# A minibinder against a type I secretion C-terminal target domain

The target is a type I secretion C-terminal target domain-containing protein from Hyphomicrobiales, and the sequence may represent just one domain of it.

Target sequence: DTITDFSAAQGDRIDLSQIDANTTVGGNQDFTFLGTAAFTGHAGELRETAVAGGYLVSGDLNGDGVSDFQLMVNTSAALHADSFFL

Starting minibinder, 92 residues: QWEERPPADVRLSPGISLSEITPGPDGRVEVFYREERNRTAAILVLRDRSGRPAMVILFLVRRDSAGRSTVTARAFKTVEEARRRAEAFLRQ

A model of the two together, with the target as the first chain:
Amino acid sequence: DTITDFSAAQGDRIDLSQIDANTTVGGNQDFTFLGTAAFTGHAGELRETAVAGGYLVSGDLNGDGVSDFQLMVNTSAALHADSFFL
Amino acid sequence: QWEERPPADVRLSPGISLSEITPGPDGRVEVFYREERNRTAAILVLRDRSGRPAMVILFLVRRDSAGRSTVTARAFKTVEEARRRAEAFLRQ
Repeated sequence: DTITDFSAAQGDRIDLSQIDANTTVGGNQDFTFLGTAAFTGHAGELRETAVAGGYLVSGDLNGDGVSDFQLMVNTSAALHADSFFL
Repeated sequence: QWEERPPADVRLSPGISLSEITPGPDGRVEVFYREERNRTAAILVLRDRSGRPAMVILFLVRRDSAGRSTVTARAFKTVEEARRRAEAFLRQ
């Protein structure tokens, strides 16, 4: 119980599969993971930004180019699309 | 039971917390937090300048017996719907 970092190798997961990644389109749409690229103005984008201690993971559900949520993920490993359940 | 917290004070699991977002000068961010046993729920409400909830996101966390956590997210149209779903989750 002293583990303070996120580790997919140790079984930690971020599951976004039950969120409608694109609230402008009916049905449940998957996120498009942009890596570190900026939001493009399309709904359903997920991106990460390197910060001290890990990454800020940001989602844009409605396509206005502004994060609707952000998670701070403490980790030393890069976050790839397969670090999430999308 | 529900507790309003700044986003930065909301720890969902080891190594994952909510972070502050900036919805614009007239918008507001509220986070409501509740924990029962091995389950945690946080409701993120983004309100526009009129005070209406423009976006409601529910984060649900369950810790297993090995201490591993799964963080899931769901969007809702209203705070009331998110709260009801969260309360059902927390009772399991």

The binder pairs backbone to backbone along two target stretches: strand 1 and its flanking loops run beside target Q70 to N74, and strand 5 beside target R13 to D15. Between them, its side chains meet target F6, I14, L61, F69 and L71. All structures and binding effects here are a model's best guesses, and none has been measured. Each variant is built on, and compared with, the working design, meaning the best so far. Mutations are always in the binder.

## Strand 1, its leading loop and strand 5

P14G removes a loop proline that rests against target T4. Of the two, the working design and the P14G variant, neither is predicted to be the better binder, so the proline stays. Glycine only brushes target T4, D5 and F6, and binder R68 loses touch with target G11. The proline ring apparently contributes little.

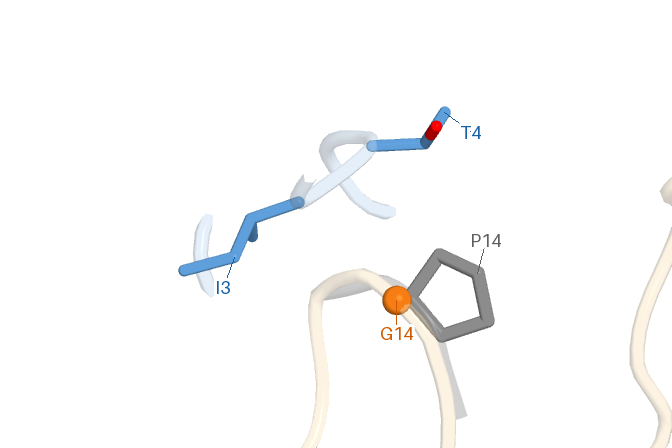
P14G beside target I3 and T4, with the old side chain in gray, the new one in orange and target residues in blue. Each close-up shows one of several predicted models, with close polar atoms joined by dashes; the discussion ignores those that don't recur across predictions.

A73W puts tryptophan on strand 5, where alanine lightly touches target D15, L16, Q18 and I19. In the prediction, this leaves the binder holding the target far less tightly. The model finds no reliable placement for it. Light contact need not mean spare room, and the indole probably cannot fit where the strand meets the target.

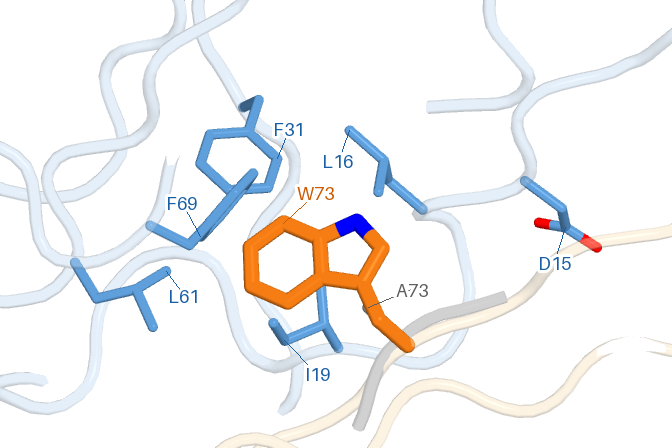
A73W, laid onto the working design's pose, with target D15, L16, I19, F31, L61 and F69.

I16F, S17Y and A73M come together. Binder I16 lies against target F6, I14 and L71, S17 shares a backbone hydrogen bond with target M72, and A73 makes the glancing contacts just described. The trio seems to diminish predicted affinity sharply, and no convincing complex emerges. All three add bulk along the paired strands, so crowding is plausible, but no single mutation can be blamed.

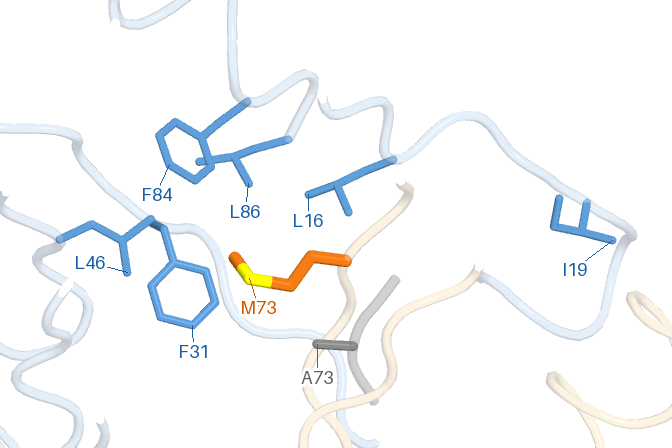
A73M with target L16, I19, F31, L46, F84 and L86.

## Around target L61, D68 and F69

L44P replaces a strand 3 leucine that leans on target F69. The variant's modelled engagement with the target fades. Proline makes no lasting contact, binder L46 leaves target D68, and binder V71 loses its backbone bond to target R13. New contacts, from binder E20 to target Q70 and binder M55 to target N62, do not compensate. Lacking an amide hydrogen, proline probably distorts the strand as well as uncovering the aromatic ring.

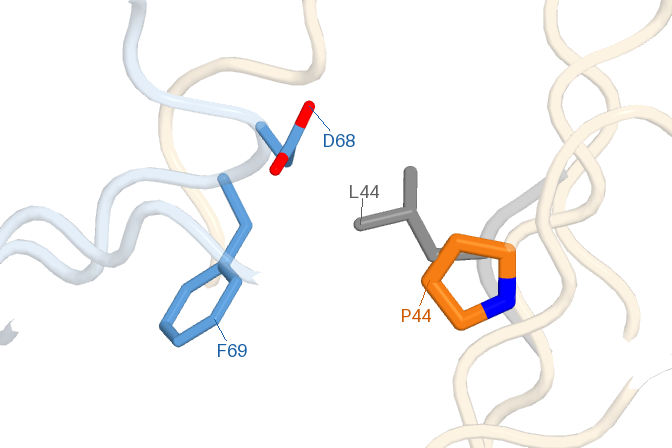
L44P with target D68 and F69.

Back on strand 5, A73N swaps the alanine that grazes target D15, L16, Q18 and I19 for a modestly larger, polar residue. Of the two, the working design is by far the better predicted binder. The variant has no dependable docked position. Every replacement tried here is larger than alanine and belongs to a much poorer variant, which suggests a tight space.

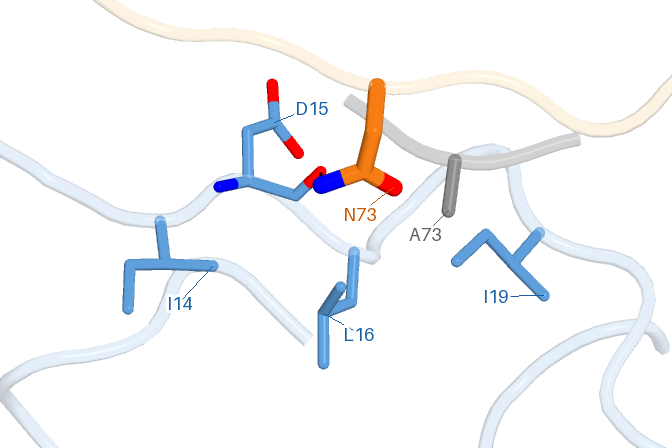
A73N with target I14, D15, L16 and I19.

I57N changes a strand 4 isoleucine that sits against target L61 and F69. The binder is expected to hold the target less tightly. Asparagine only skims target I19, and binder I16 loses contact with target L71. A polar amide is probably a poor substitute for hydrocarbon against this greasy patch.

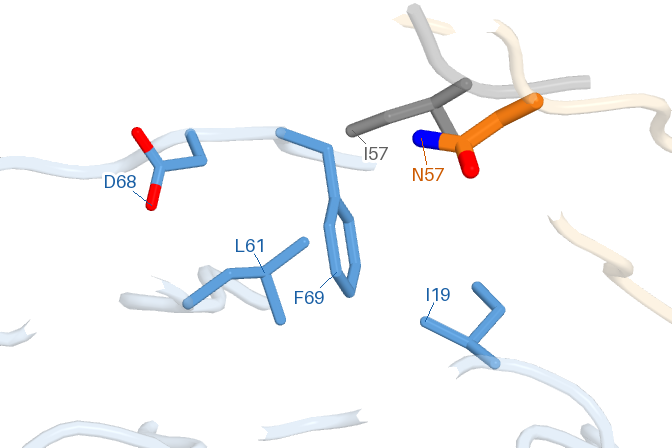
I57N with target I19, L61, D68 and F69.

M55R, on the same strand, replaces a methionine touching target L61 and D68. It seems to enhance predicted affinity, and the variant becomes the working design. Arginine lies along target N62 and D68, hydrogen bonding to the first and forming a salt bridge with the second. Binder R74 also gains a hydrogen bond to target Q18. A long, positive side chain likely suits this polar, acidic rim better than methionine does.

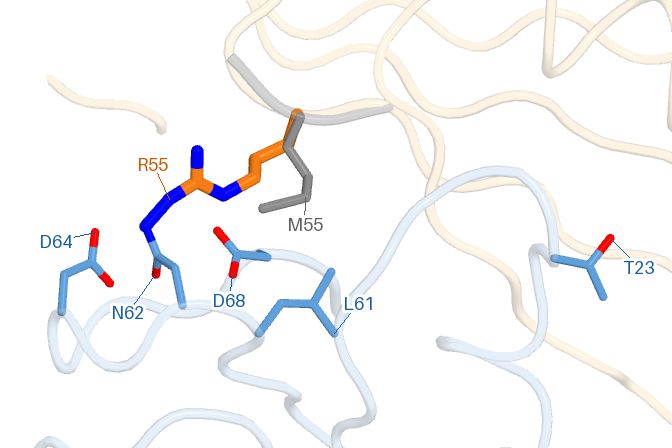
M55R with target T23, L61, N62, D64 and D68.

## The margins of the interface

R74G removes the strand 5 arginine that contacts and hydrogen bonds to target Q18. The variant's computed engagement with the target falls away steeply, and the model cannot settle on a complex. The lost contact may be only part of the reason, since glycine also favors strands poorly and could loosen this one.

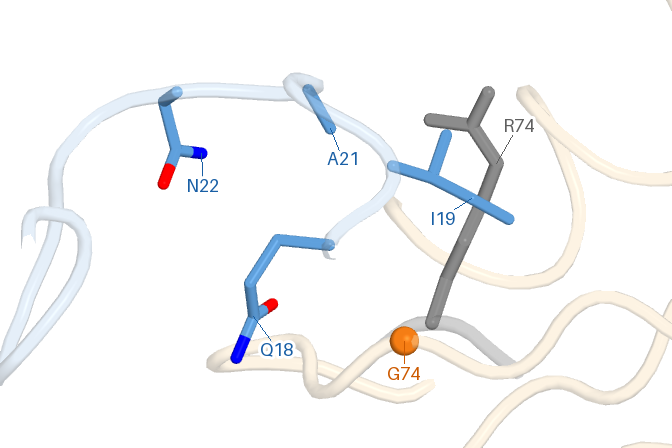
R74G with target Q18, I19, A21 and N22.

L12Q alters a loop leucine that just reaches target L71. Between the working design and this variant, the prediction strongly favors the working design. No trustworthy binding arrangement appears for the variant. So faint a contact does not explain the loss, though the leucine may help hold the binder's own loop in shape.

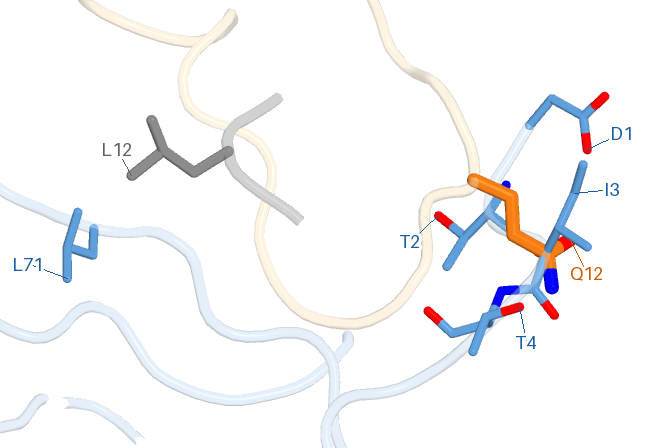
L12Q, laid onto the working design's pose, with target D1, T2, I3, T4 and L71.

P14E, I21V and R55F arrive as a set. Binder P14 rests on target T4, I21 on target F69 and Q70, and R55 makes its polar bonds to target N62 and D68. Together they are expected to leave the binder attached less tightly. Glutamate still touches target T4, valine keeps its neighbors and adds target D68, and phenylalanine spreads over target T23, L61, N62 and D68 without any polar bond. Binder E20 loses a hydrogen bond to target Q70, and binder L44 leaves target F69. Giving up the arginine is a reasonable suspect, but this variant does not isolate it.

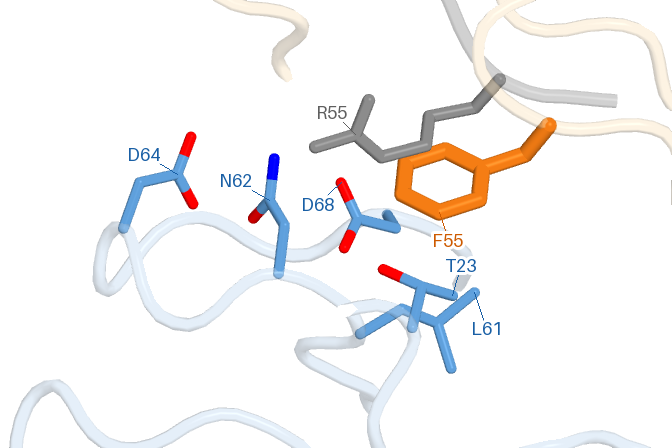
R55F with target T23, L61, N62, D64 and D68.

G15S adds a side chain to the loop glycine whose backbone bonds to target T4 and N74. It appears to enhance affinity in the model and is carried forward alongside M55R. Serine keeps the bond to target N74 and settles against target D5 and F6, while the backbone bond to target T4 passes to binder P14. A small side chain likely fills a gap and steadies the loop. Binder R74 meanwhile lets go of target Q18, so that contact looks dispensable, and the R74G result may owe more to strand stability.

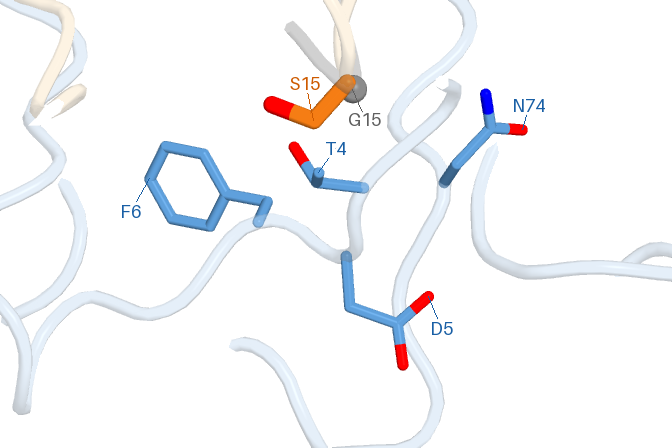
G15S with target T4, D5, F6 and N74.

## The nonpolar center and the strands beside it

F59M exchanges a strand 4 phenylalanine that spans target F69 and L71. The variant's predicted engagement with the target weakens. Methionine reaches only target F69. Binder L44 loses target F69, binder I21 loses target D68 and binder E20 loses its bond to target Q70, although binder R74 returns to target Q18. A broad, rigid ring probably covers this surface better than a flexible chain.

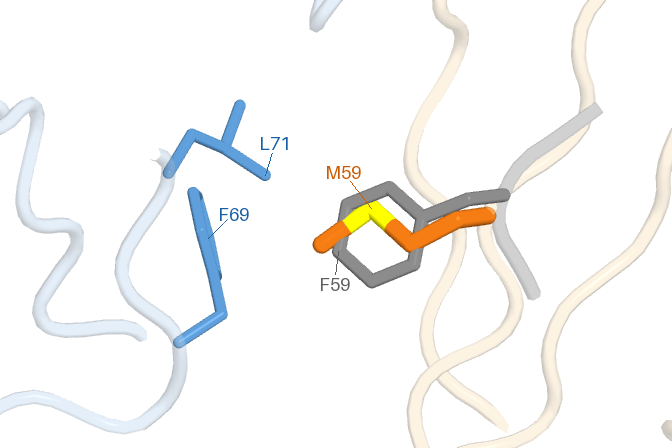
F59M with target F69 and L71.

P14Y revisits the proline, which now both touches target T4 and bonds to its backbone. Neither the working design nor the variant comes out as the better binder in the prediction, and proline is retained. Tyrosine makes only fleeting contact with target I3, T4 and N74. With glycine and tyrosine both tolerated, this position seems largely indifferent to size.

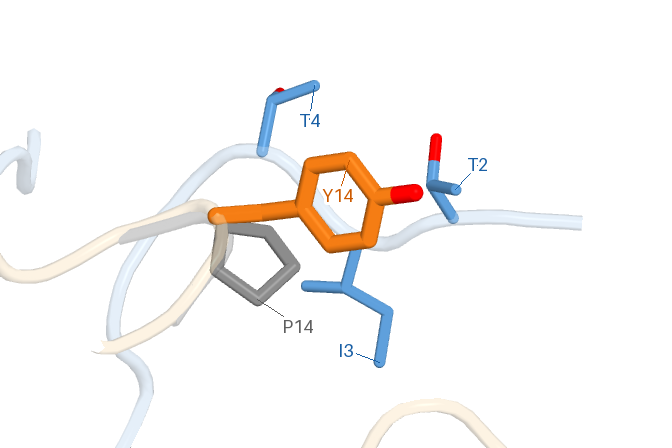
P14Y with target T2, I3 and T4.

L18R puts arginine on strand 1, where leucine grazes target Q70 and L71. The binder is predicted to grip the target much less tightly, and the model cannot dock it with any certainty. The leucine's sparse contacts do not account for this. The new charge may be partly buried, or may unsettle the binder's own pairing strand.

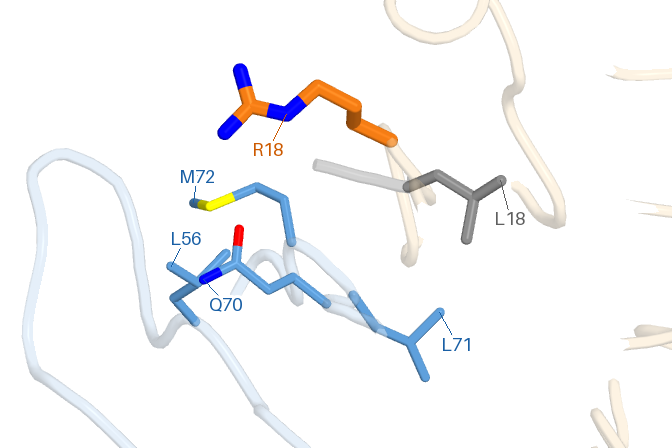
L18R with target L56, Q70, L71 and M72.

I16V, E35R and T70E are introduced together. Binder I16 now contacts target F6, I14, L71 and V73, E35 on strand 2 has no persistent target contact, and T70 on strand 5 brushes target R13 and D15. The combination seems to raise predicted affinity, and all three enter the working design. Valine keeps the isoleucine's neighbors except target V73, and binder R35 makes no regular contact. Binder E70 lies against target R13, though also near the like charge of target D15. Binder V71 gains target I14, while binder T72 leaves target D15. Glutamate beside arginine, or a better fit for the smaller valine, could be responsible, but their effects cannot be separated.

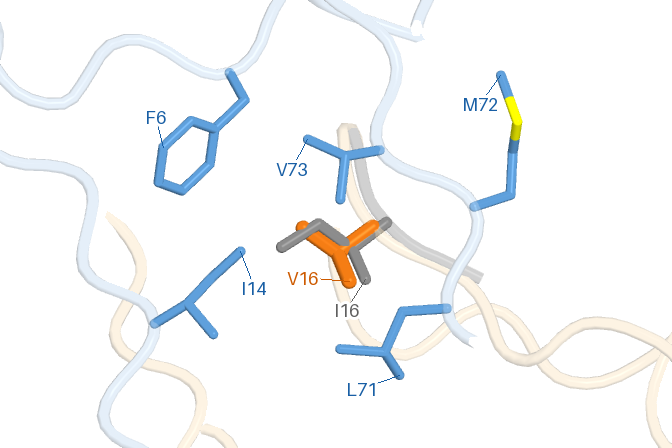
I16V with target F6, I14, L71, M72 and V73.

I57F enlarges the isoleucine that now touches target I19, L61, D68 and F69. The variant's modelled engagement with the target remains about steady, so isoleucine stays. Phenylalanine meets the same residues and binder T72 regains target D15, but binder V16 and V71 lose target I14, and binder S19 loses a hydrogen bond to target Q70. Taken with I57N, this suggests that nonpolar character matters here and extra bulk adds nothing.

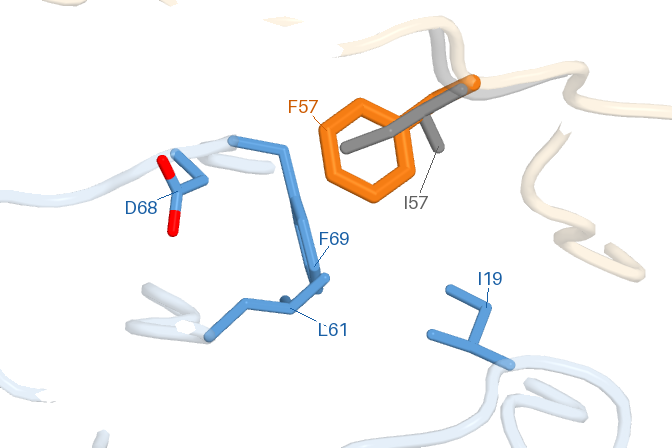
I57F with target I19, L61, D68 and F69.

S17T adds a methyl group to the strand 1 serine whose backbone pairs with target M72. Of the two, the working design is the better predicted binder. Threonine keeps the backbone bond, but binder V16 trades target I14 for target V73, and binder S19 loses its hydrogen bond to target Q70, while binder T72 picks up target D15. The branch may nudge the strand, although I57F shows similar losses at no apparent cost, so the contacts are an incomplete explanation.

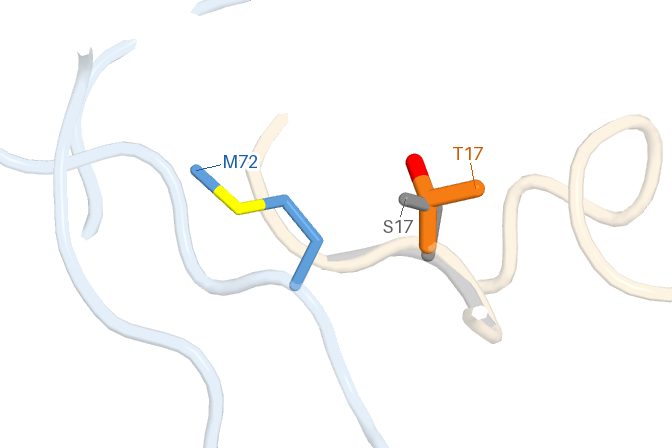
S17T with target M72.

## The whole interface

The best design carries G15S, I16V, E35R, M55R and T70E. It is predicted to bind far better than the starting design, with a confidently modelled interface.

Final sequence: QWEERPPADVRLSPSVSLSEITPGPDGRVEVFYRRERNRTAAILVLRDRSGRPARVILFLVRRDSAGRSEVTARAFKTVEEARRRAEAFLRQ

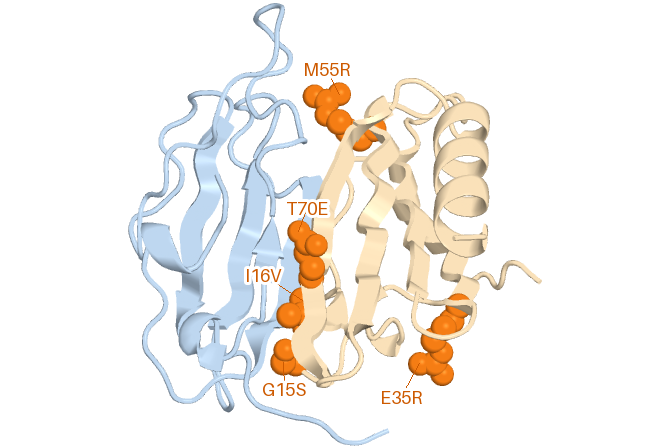
The final complex, with the target in pale blue, the binder in pale orange and side chains that differ from the start as orange spheres.

The predictions favor a binder that pairs with both target strands. Binder S15, S17 and S19 make backbone bonds to target N74, M72 and Q70, while binder S69, V71 and A73 do the same along target R13 to D15. Small side chains suit these seams: serine at 15 and 17, and alanine at 73.

Between the seams, the model prefers nonpolar cover, with binder V16 against target F6, I14 and L71, binder L44 against target F69, binder I57 (or phenylalanine) over target L61 and F69, and binder F59 across target F69 and L71. At the polar rim it favors arginine at 55. In the final complex that arginine hydrogen bonds to target T23 and touches target N62, without the earlier salt bridge, so its exact partner is uncertain. Binder E70 beside target R13 has support only as part of a combination, and position 14 is permissive.

The predictions argue against enlarging binder positions 17 or 73, putting proline at 44 or glycine at 74, giving up the ring at 59, and placing polar residues at 12, 18 or 57. Binder L12, L18 and A73 begin with only faint target contacts, yet replacing them is among the costliest changes in the model, so light contact is no sign that a position is free to change.